# Substitutions in a minibinder against a Thorarchaeota cupin

The binder covered a largely hydrophobic surface of β-strands, bordered by loops bearing charged side chains, on a cupin type-2 domain-containing protein from a Thorarchaeota archaeon. All structures and outcomes here were computed by a predictive model, and real binding may differ.

Target sequence: MRTLVEMVRLFRTADAEELARAGYSARYLANVKFRKSIKDGGFIWVTIPAGTVTAPHAHAKLEEAFVALTTLNIHIDDRELQLERGDVVLVEPGEKHSFSASKNSESSVLAIKFPNLKNDKIEFHSSESAQ

Starting binder, 83 residues: GSLYLLISASFSGKKTTITITDFEADDDDSEEELLKKAKDNGLVTTFTLENSKFKKDDARFLANAIAKVLKYFDPSYNVLVKS

Folding the sequences together gives this model.
Amino acid sequence: MRTLVEMVRLFRTADAEELARAGYSARYLANVKFRKSIKDGGFIWVTIPAGTVTAPHAHAKLEEAFVALTTLNIHIDDRELQLERGDVVLVEPGEKHSFSASKNSESSVLAIKFPNLKNDKIEFHSSESAQ
Amino acid sequence: GSLYLLISASFSGKKTTITITDFEADDDDSEEELLKKAKDNGLVTTFTLENSKFKKDDARFLANAIAKVLKYFDPSYNVLVKS
């Protein structure tokens, strides 16, 4: 029998930690701990300025899913996928990925990480050094 | 018992609010029994997304997408959607 003070955990978007990344903003909306698991799920609202291609990266251990909130493209290893609103893409550990936003409007995804690890990112040297 | 996640969503004022309820129940429980156990014993997490272009249908597709993702991430959970 669990302790019966039930807690509603509200994560307000205005209170979310926002990190500026290369070519996108990540707003860390929620950490969802599953009572019967040692894992937790991270929910991140990602926005990508119009015309932006994000720097590629991978994760060493975590699994990630992206729920498209707008149209946009995702490049995963050797594949490019055009996503429509509501599409879900799963990215396995080690898969290199990046986003290309629409040219005319901001693009957006909800990223869901499992487990929610903070220091799991593998970055790749991009071609931006020539600019 | 078995592990359950109930994903519910609401839309109001261009906000989509997602609620995820983690609870235990029996596989033979009726829908009414499941909802009561979720209400009485569930661990509830709620978060909100806002966009001026959001519509009521966005709450539904988000809840369904999240449910599919969470079922994939932890297949030991029975995942239900109510919106």
């Amino acid at each position: 029998m669990r302790t019966l003070v039930e807690m509603v955990r509200l994560f307000r978007t205005a209170d979310a930690e926002e990190l500026a990344r290369a070519g996108y903003s990540a707003r860390y909306l929620a950490n969802v701990k599953f009572r019967k698991s040692i894992k937790d799920g991270g929910f991140i609202w990602v926005t990508i300025p119009a015309g932006t291609v994000t720097a590629p990266h991978a994760h060493a251990k975590l699994e990630e899913a992206f729920v498209a909130l707008t149209t946009l493209n995702i490049h995963i290893d050797d594949r490019e996928l055009q996503l429509e609103r509501g599409d879900v893409v799963l990215v396995e550990p080690g898969e290199k990925h990046s986003f290309s936003a629409s040219k005319n409007s901001e693009s957006s995804v909800l990223a869901i990480k499992f487990p929610n690890l903070k220091n799991d990112k593998i970055e790749f040297h991009s071609s931006e050094s020539a600019q | 018992g078995s592990l359950y996640l109930l994903i519910s969503a609401s839309f109001s004022g261009k906000k989509t609010t997602i609620t995820i309820t983690d609870f235990e129940a029996d596989d033979d429980d009726s829908e009414e029994e499941l909802l009561k156990k979720a209400k009485d014993n569930g661990l509830v997490t709620t978060f909100t997304l806002e966009n001026s272009k959001f519509k009521k249908d966005d709450a539904r597709f988000l809840a369904n997408a999240i449910a599919k993702v969470l079922k994939y991430f932890d297949p030991s959970y029975n995942v239900l959607v109510k919106s």

The binder's third strand paired with the target backbone at Arg9 and Phe11, while its second helix lay across target Val67, Leu110 and Ile112. Each step was made on, and compared with, the baseline, meaning the best design so far.

1. Changing binder Phe73 to Asp ranked lower than the start. In the second helix, the ring had rested against target Glu63, Ile112 and Phe114. Aspartate kept only Phe114 and formed a salt bridge with target Lys39, which apparently did not repay the lost hydrophobic packing.

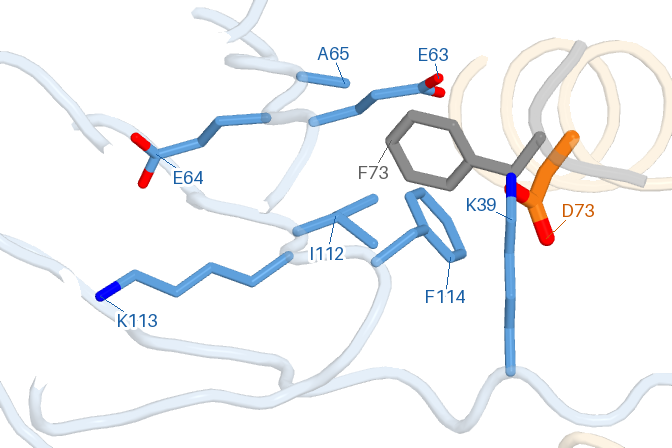
Phe73 to Asp, with the old side chain gray, the new one orange and target residues, including Lys39, Glu63 and Phe114, blue. Each close-up shows one of several predicted models, with close polar atoms joined by dashes; the discussion ignores those that don't recur across predictions.

2. Binder Leu70 to Tyr ranked far lower. This helix position extended its contacts from target Phe34 to Phe43 and Phe114, but the binder shifted, and its Thr46 lost a backbone hydrogen bond to target Arg9. The ring was probably too bulky for the original fit.

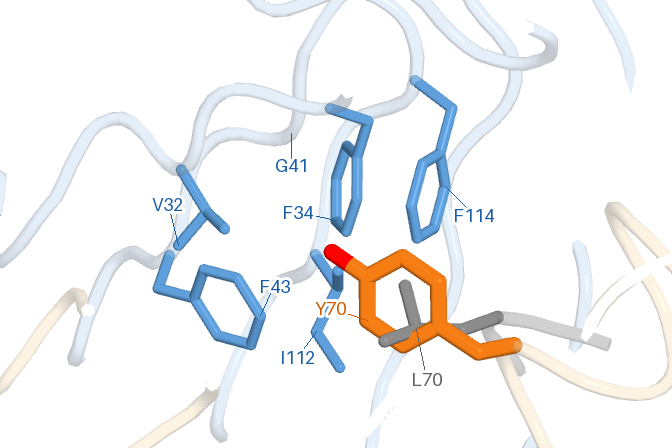
Leu70 to Tyr among target Phe34, Phe43 and Phe114.

3. Substituting binder Phe61 to Tyr lowered the rank. From the second helix, phenylalanine had touched target Leu69, Arg85 and Gly86. Tyrosine retained only Gly86, hydrogen bonding to its backbone, so accommodating the hydroxyl may have cost useful packing.

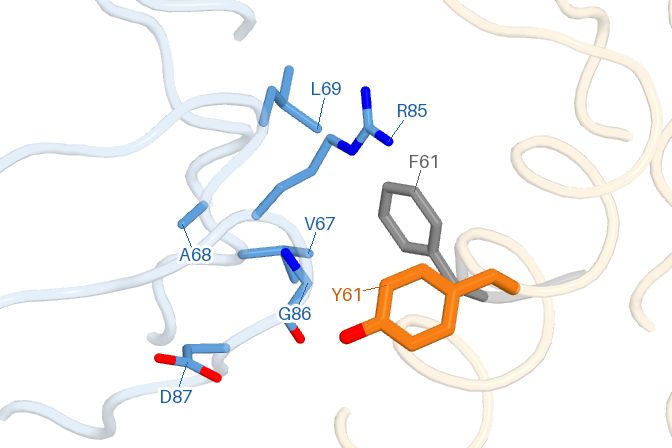
Phe61 to Tyr beside target Leu69, Arg85 and Gly86.

4. Binder Phe61 to Met ranked higher and became the baseline. Methionine stayed against target Arg85 and Gly86 but gave up Leu69. The contacts alone did not explain the gain; a flexible chain may have fitted this edge better than either ring.

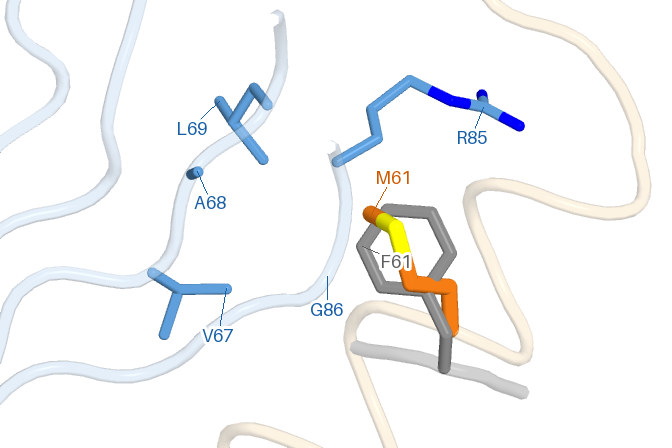
Phe61 to Met beside target Leu69, Arg85 and Gly86.

5. With binder Glu50 changed to Asp, the rank was about the same and the baseline stood. Glutamate, in the third strand, had only grazed target Trp45. The shorter acid settled against target Thr13 and Trp45 without evident benefit.

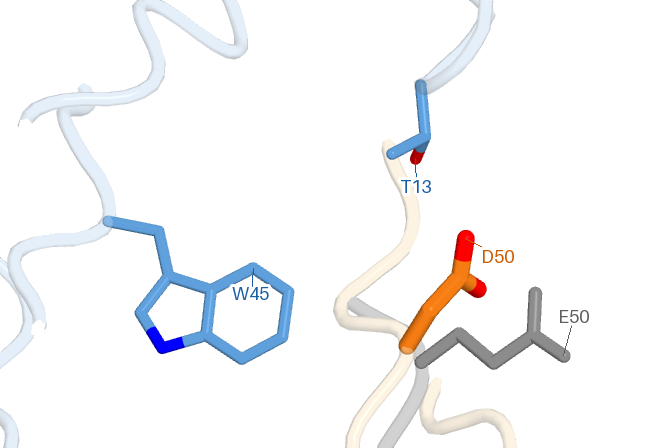
Glu50 to Asp near target Thr13 and Trp45.

6. Together, binder Asp22 to Gly and Phe47 to Leu ranked far lower. In the second strand, Asp22 had hydrogen bonded to target Arg35; in the third, Phe47 had covered target Leu29, Ala30 and Phe43. The variant could not be placed reliably on the target. Two anchors may have weakened at once, but their effects could not be separated.

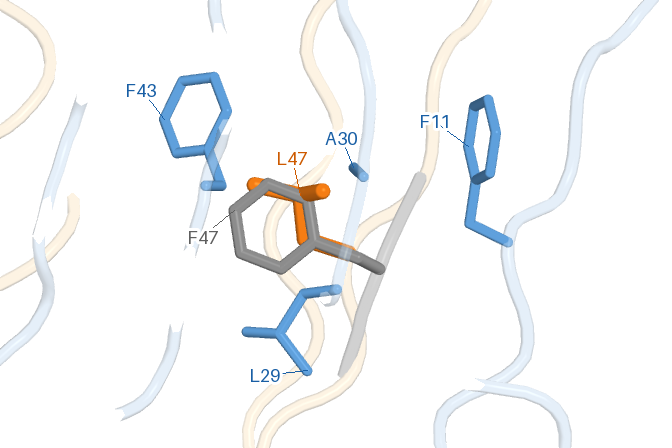
Phe47 to Leu, superimposed on the earlier pose, with target Leu29, Ala30 and Phe43.

7. Binder Phe73 to Asp, repeated on the Met61 baseline, ranked far lower. Where the ring had met target Glu63, Ile112 and Phe114, the acid now sat close to Glu63, suggesting charge repulsion. The binder moved, and its Leu3, Leu5 and Ile20 lost their packing against the target.

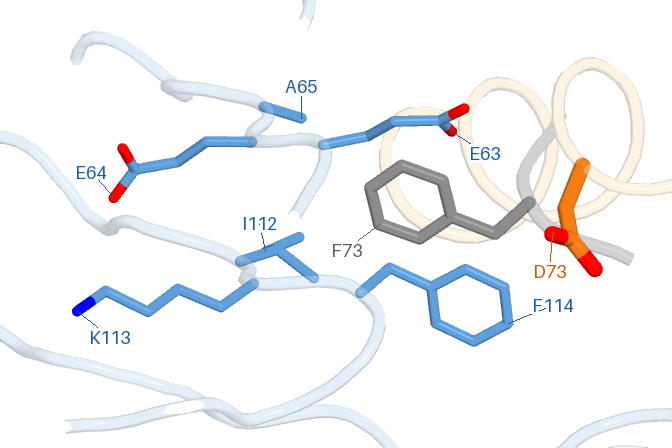
Phe73 to Asp near target Glu63, Ile112 and Phe114.

8. Changing binder Leu49 to Met raised the rank and was carried forward. This third-strand residue kept target Leu29 and Trp45 and now reached Leu110, while binder Thr48 gained a hydrogen bond to target Thr13. The longer, unbranched chain plausibly filled hydrophobic space beyond leucine's reach.

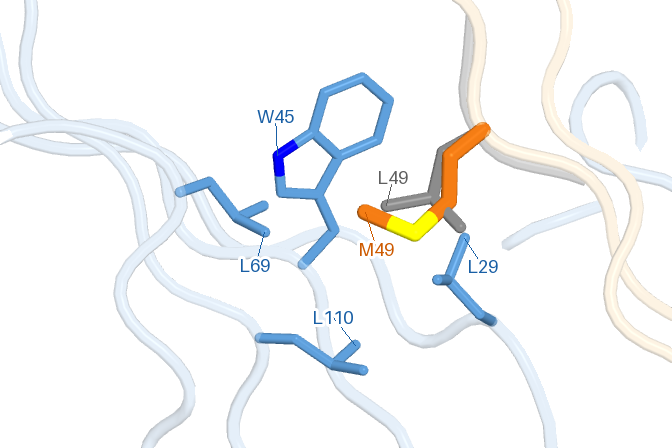
Leu49 to Met among target Leu29, Trp45 and Leu110.

9. Binder Leu70 to Met ranked lower. Leucine had lightly brushed target Phe34 and Phe43 in this baseline, whereas methionine pressed against Phe34 and Phe114. Meanwhile, binder Phe73 lost target Ile112, and binder Tyr77 lost target Phe34. As with tyrosine, extra reach here seemed to disturb other contacts.

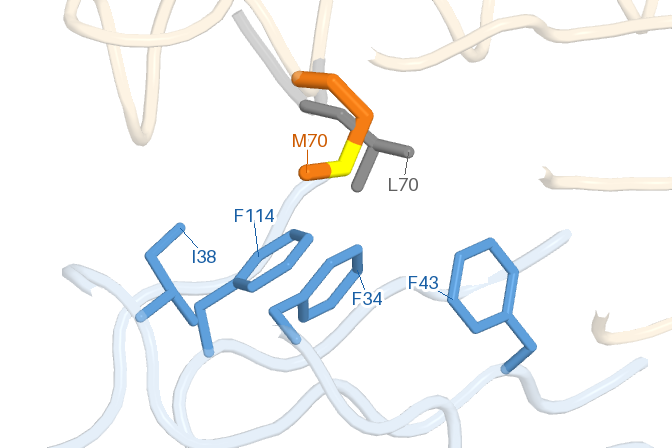
Leu70 to Met among target Phe34, Phe43 and Phe114.

10. The design combining binder Leu5 to Phe and Phe54 to Met ranked lower. Position 5, in the first strand, still touched target Phe34, while loop position 54 moved from target Trp45 to Leu69. Binder Asn51 also lost target Trp45, and binder Ile66 lost target Phe43. Poorer coverage of these rings may have mattered, though neither substitution was tested alone.

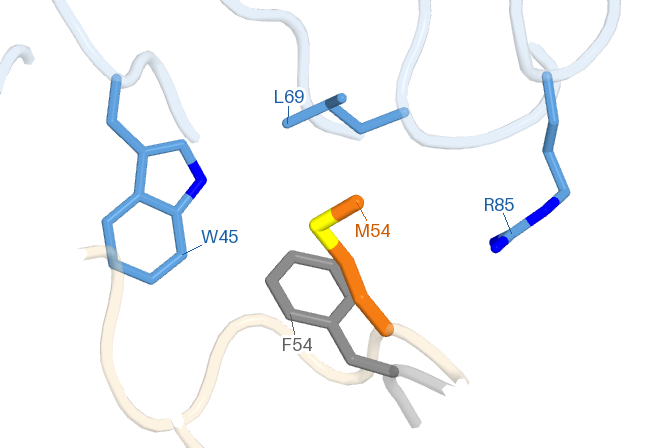
Phe54 to Met near target Trp45, Leu69 and Arg85.

11. Binder Phe47 to Arg with Leu62 to Ile ranked far lower. The binder adopted a different pose, in which arginine kept target Phe43 but not Leu29 or Ala30, and helix position 62 nearly let go of target Leu69. A charge on this hydrophobic patch was a likely cause, although β-branched isoleucine may also have suited the helix poorly.

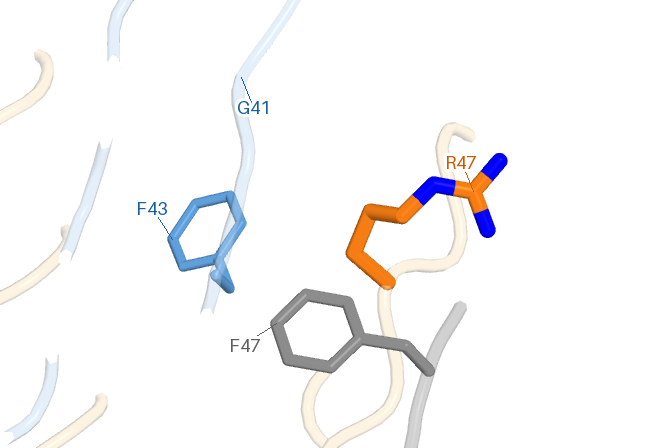
Phe47 to Arg, with the old binder superimposed on the new pose, near target Gly41 and Phe43.

12. The rank fell steeply with binder Asp58 to Leu and Ile66 to Leu, both in the second helix. Position 58 lost its salt bridge to target Arg85, although binder Asp57 formed one instead. Position 66 exchanged target Phe43 and Leu110 for Ile112. Either the relocated charge pair or the altered branching could have been responsible.

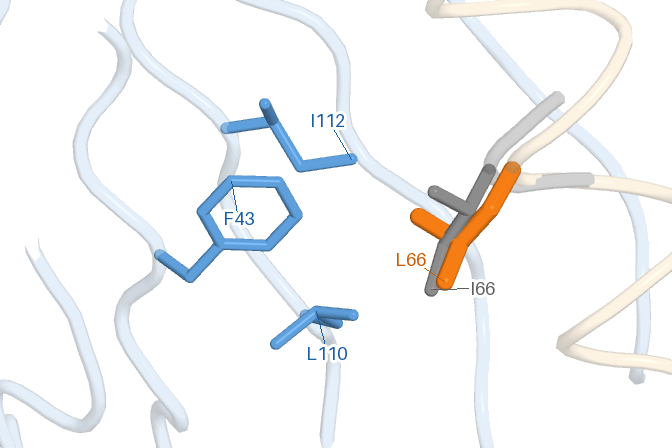
Ile66 to Leu among target Phe43, Leu110 and Ile112.

13. Binder Phe54 to Trp with Leu62 to Tyr ranked about level and was not kept. Both new rings hydrogen bonded to the backbone of target Leu69, a residue that binder Leu62 had already touched. However, position 54 left target Trp45, and binder Thr48, Asn51 and Ile66 each lost a contact, so gains and losses may have cancelled.

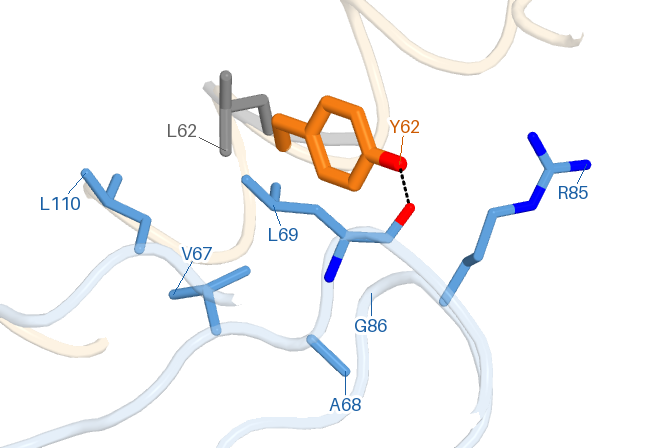
Leu62 to Tyr near target Val67, Leu69 and Gly86.

14. Pairing binder Glu24 to Asp with Leu43 to His lowered the rank. The second-strand acid switched its salt bridge from target Lys36 to Arg35, and binder Asp22 lost its hydrogen bond to that arginine's backbone. In the third strand, leucine had rested on target Met7, whereas the more polar histidine found no lasting partner. Either loss could have contributed.

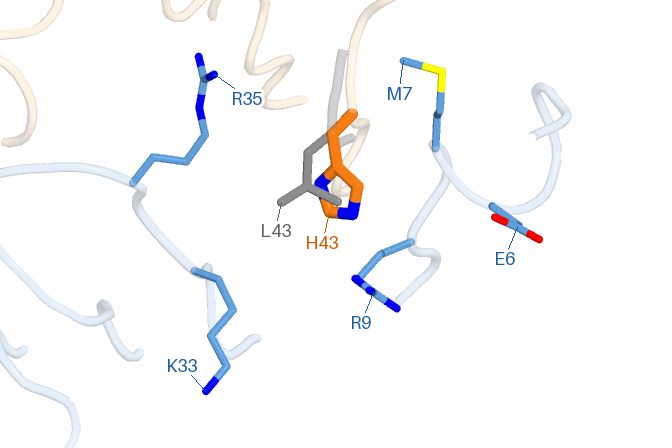
Leu43 to His near target Met7, Arg9 and Arg35.

15. Binder Gly13 to Asp left the rank essentially unchanged and was not retained. Neither residue at this loop position made consistent contact with the target, which probably explained why the added charge mattered little.

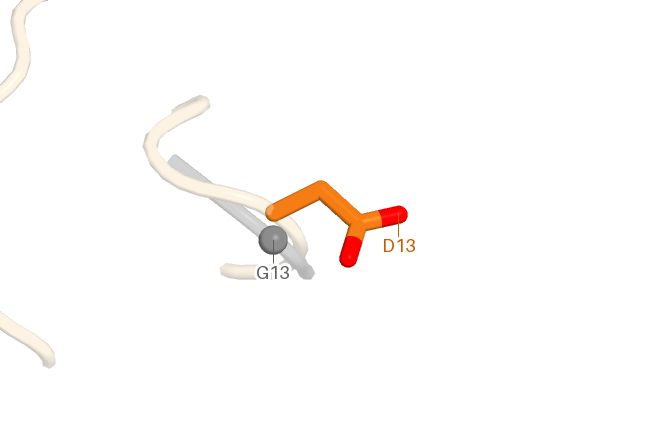
Gly13 to Asp, with no target residue near enough to be drawn.

16. Binder Leu3 to Tyr with Asp74 to Glu ranked higher, and both entered the baseline. In the first strand, tyrosine kept target Lys36 and added Arg35. At loop position 74, aspartate had scarcely reached target Ser37 and Phe114; glutamate, one methylene longer, hydrogen bonded to Ser37 and lay against Phe34 and Phe114. Binder Ser76 and Tyr77 also gained contacts with target Lys36. The pair appeared to enclose this target loop more fully, though neither could be credited alone.

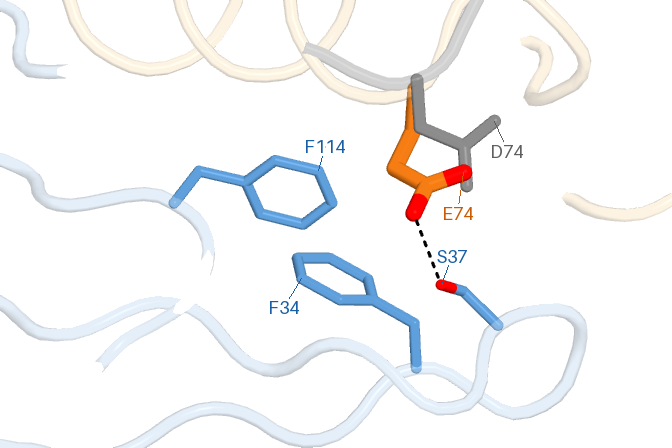
Asp74 to Glu beside target Phe34, Ser37 and Phe114.

17. Changing binder Leu43 to Phe gave a similar rank, so leucine stayed. The ring preserved packing against target Met7 and added Arg35, but the backbone of binder Asn41 lost its hydrogen bond to that arginine, perhaps an even trade.

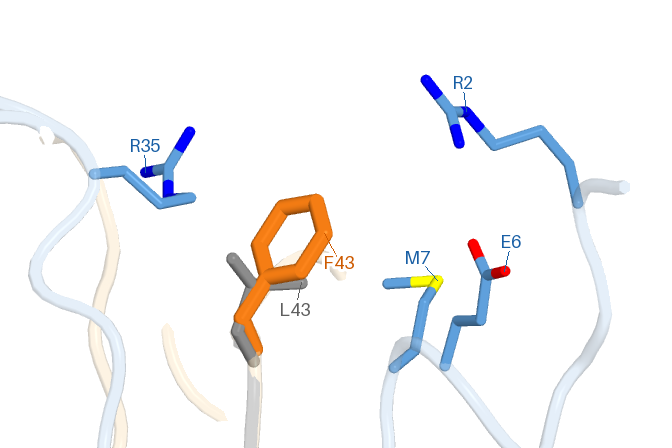
Leu43 to Phe near target Met7 and Arg35.

18. Binder Leu5 to Tyr with Tyr72 to Ile ranked alongside the baseline and did not replace it. Position 5 still met target Phe34. Helix position 72 kept target Leu90 but lost its hydrogen bond to Glu92. That bond may have been dispensable, or offset by new packing of binder Val69 and Leu70 against target Phe114.

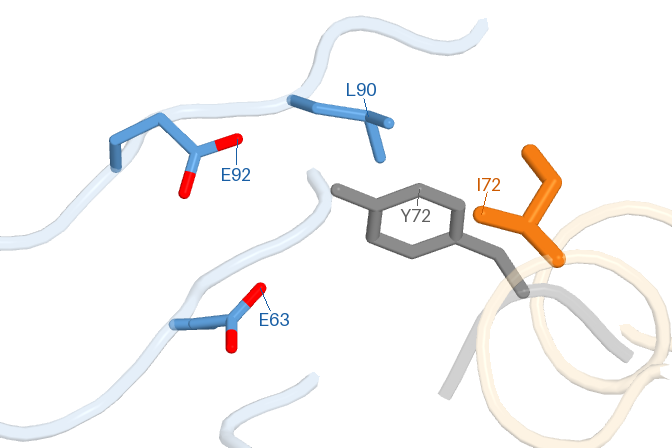
Tyr72 to Ile near target Glu63, Leu90 and Glu92.

The best design came from step 16 and carried Leu3 to Tyr, Leu49 to Met, Phe61 to Met and Asp74 to Glu. It ranked far higher than the start, and its interface was predicted with confidence.

Final binder: GSYYLLISASFSGKKTTITITDFEADDDDSEEELLKKAKDNGLVTTFTMENSKFKKDDARMLANAIAKVLKYFEPSYNVLVKS

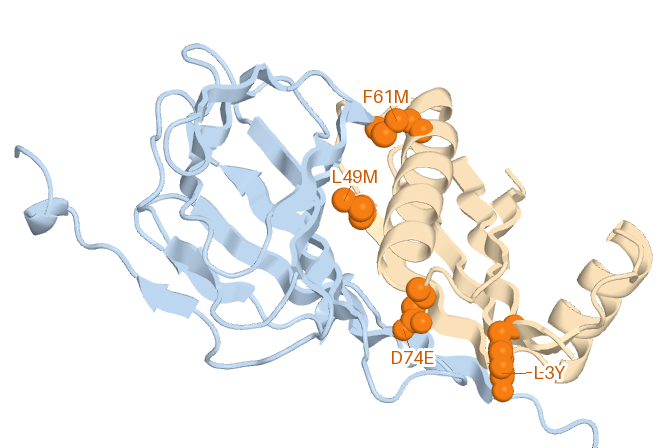
The final complex, with the target pale blue, the binder pale orange and side chains that differ from the start as orange spheres.

Overall, the predictions favored a binder that paired its Val44 and Thr46 with the target backbone at Arg9 and Phe11, and covered the hydrophobic strands with its Phe47, Ile66, Val69 and Phe73. Flexible methionine suited binder positions 49 and 61, and leucine suited 70. At the rim, the favored design held target Arg85 with binder Asp58, and surrounded the target loop from Phe34 to Ser37 with binder Tyr3, Asp22, Glu74 and Tyr77.

The predictions disfavored aspartate at binder position 73, longer side chains at 70 and tyrosine at 61. Replacing binder Asp22, Phe47, Asp58 or Ile66 also looked risky, though that evidence came only from paired substitutions. Added contacts tended to be favored when they left the existing ones in place.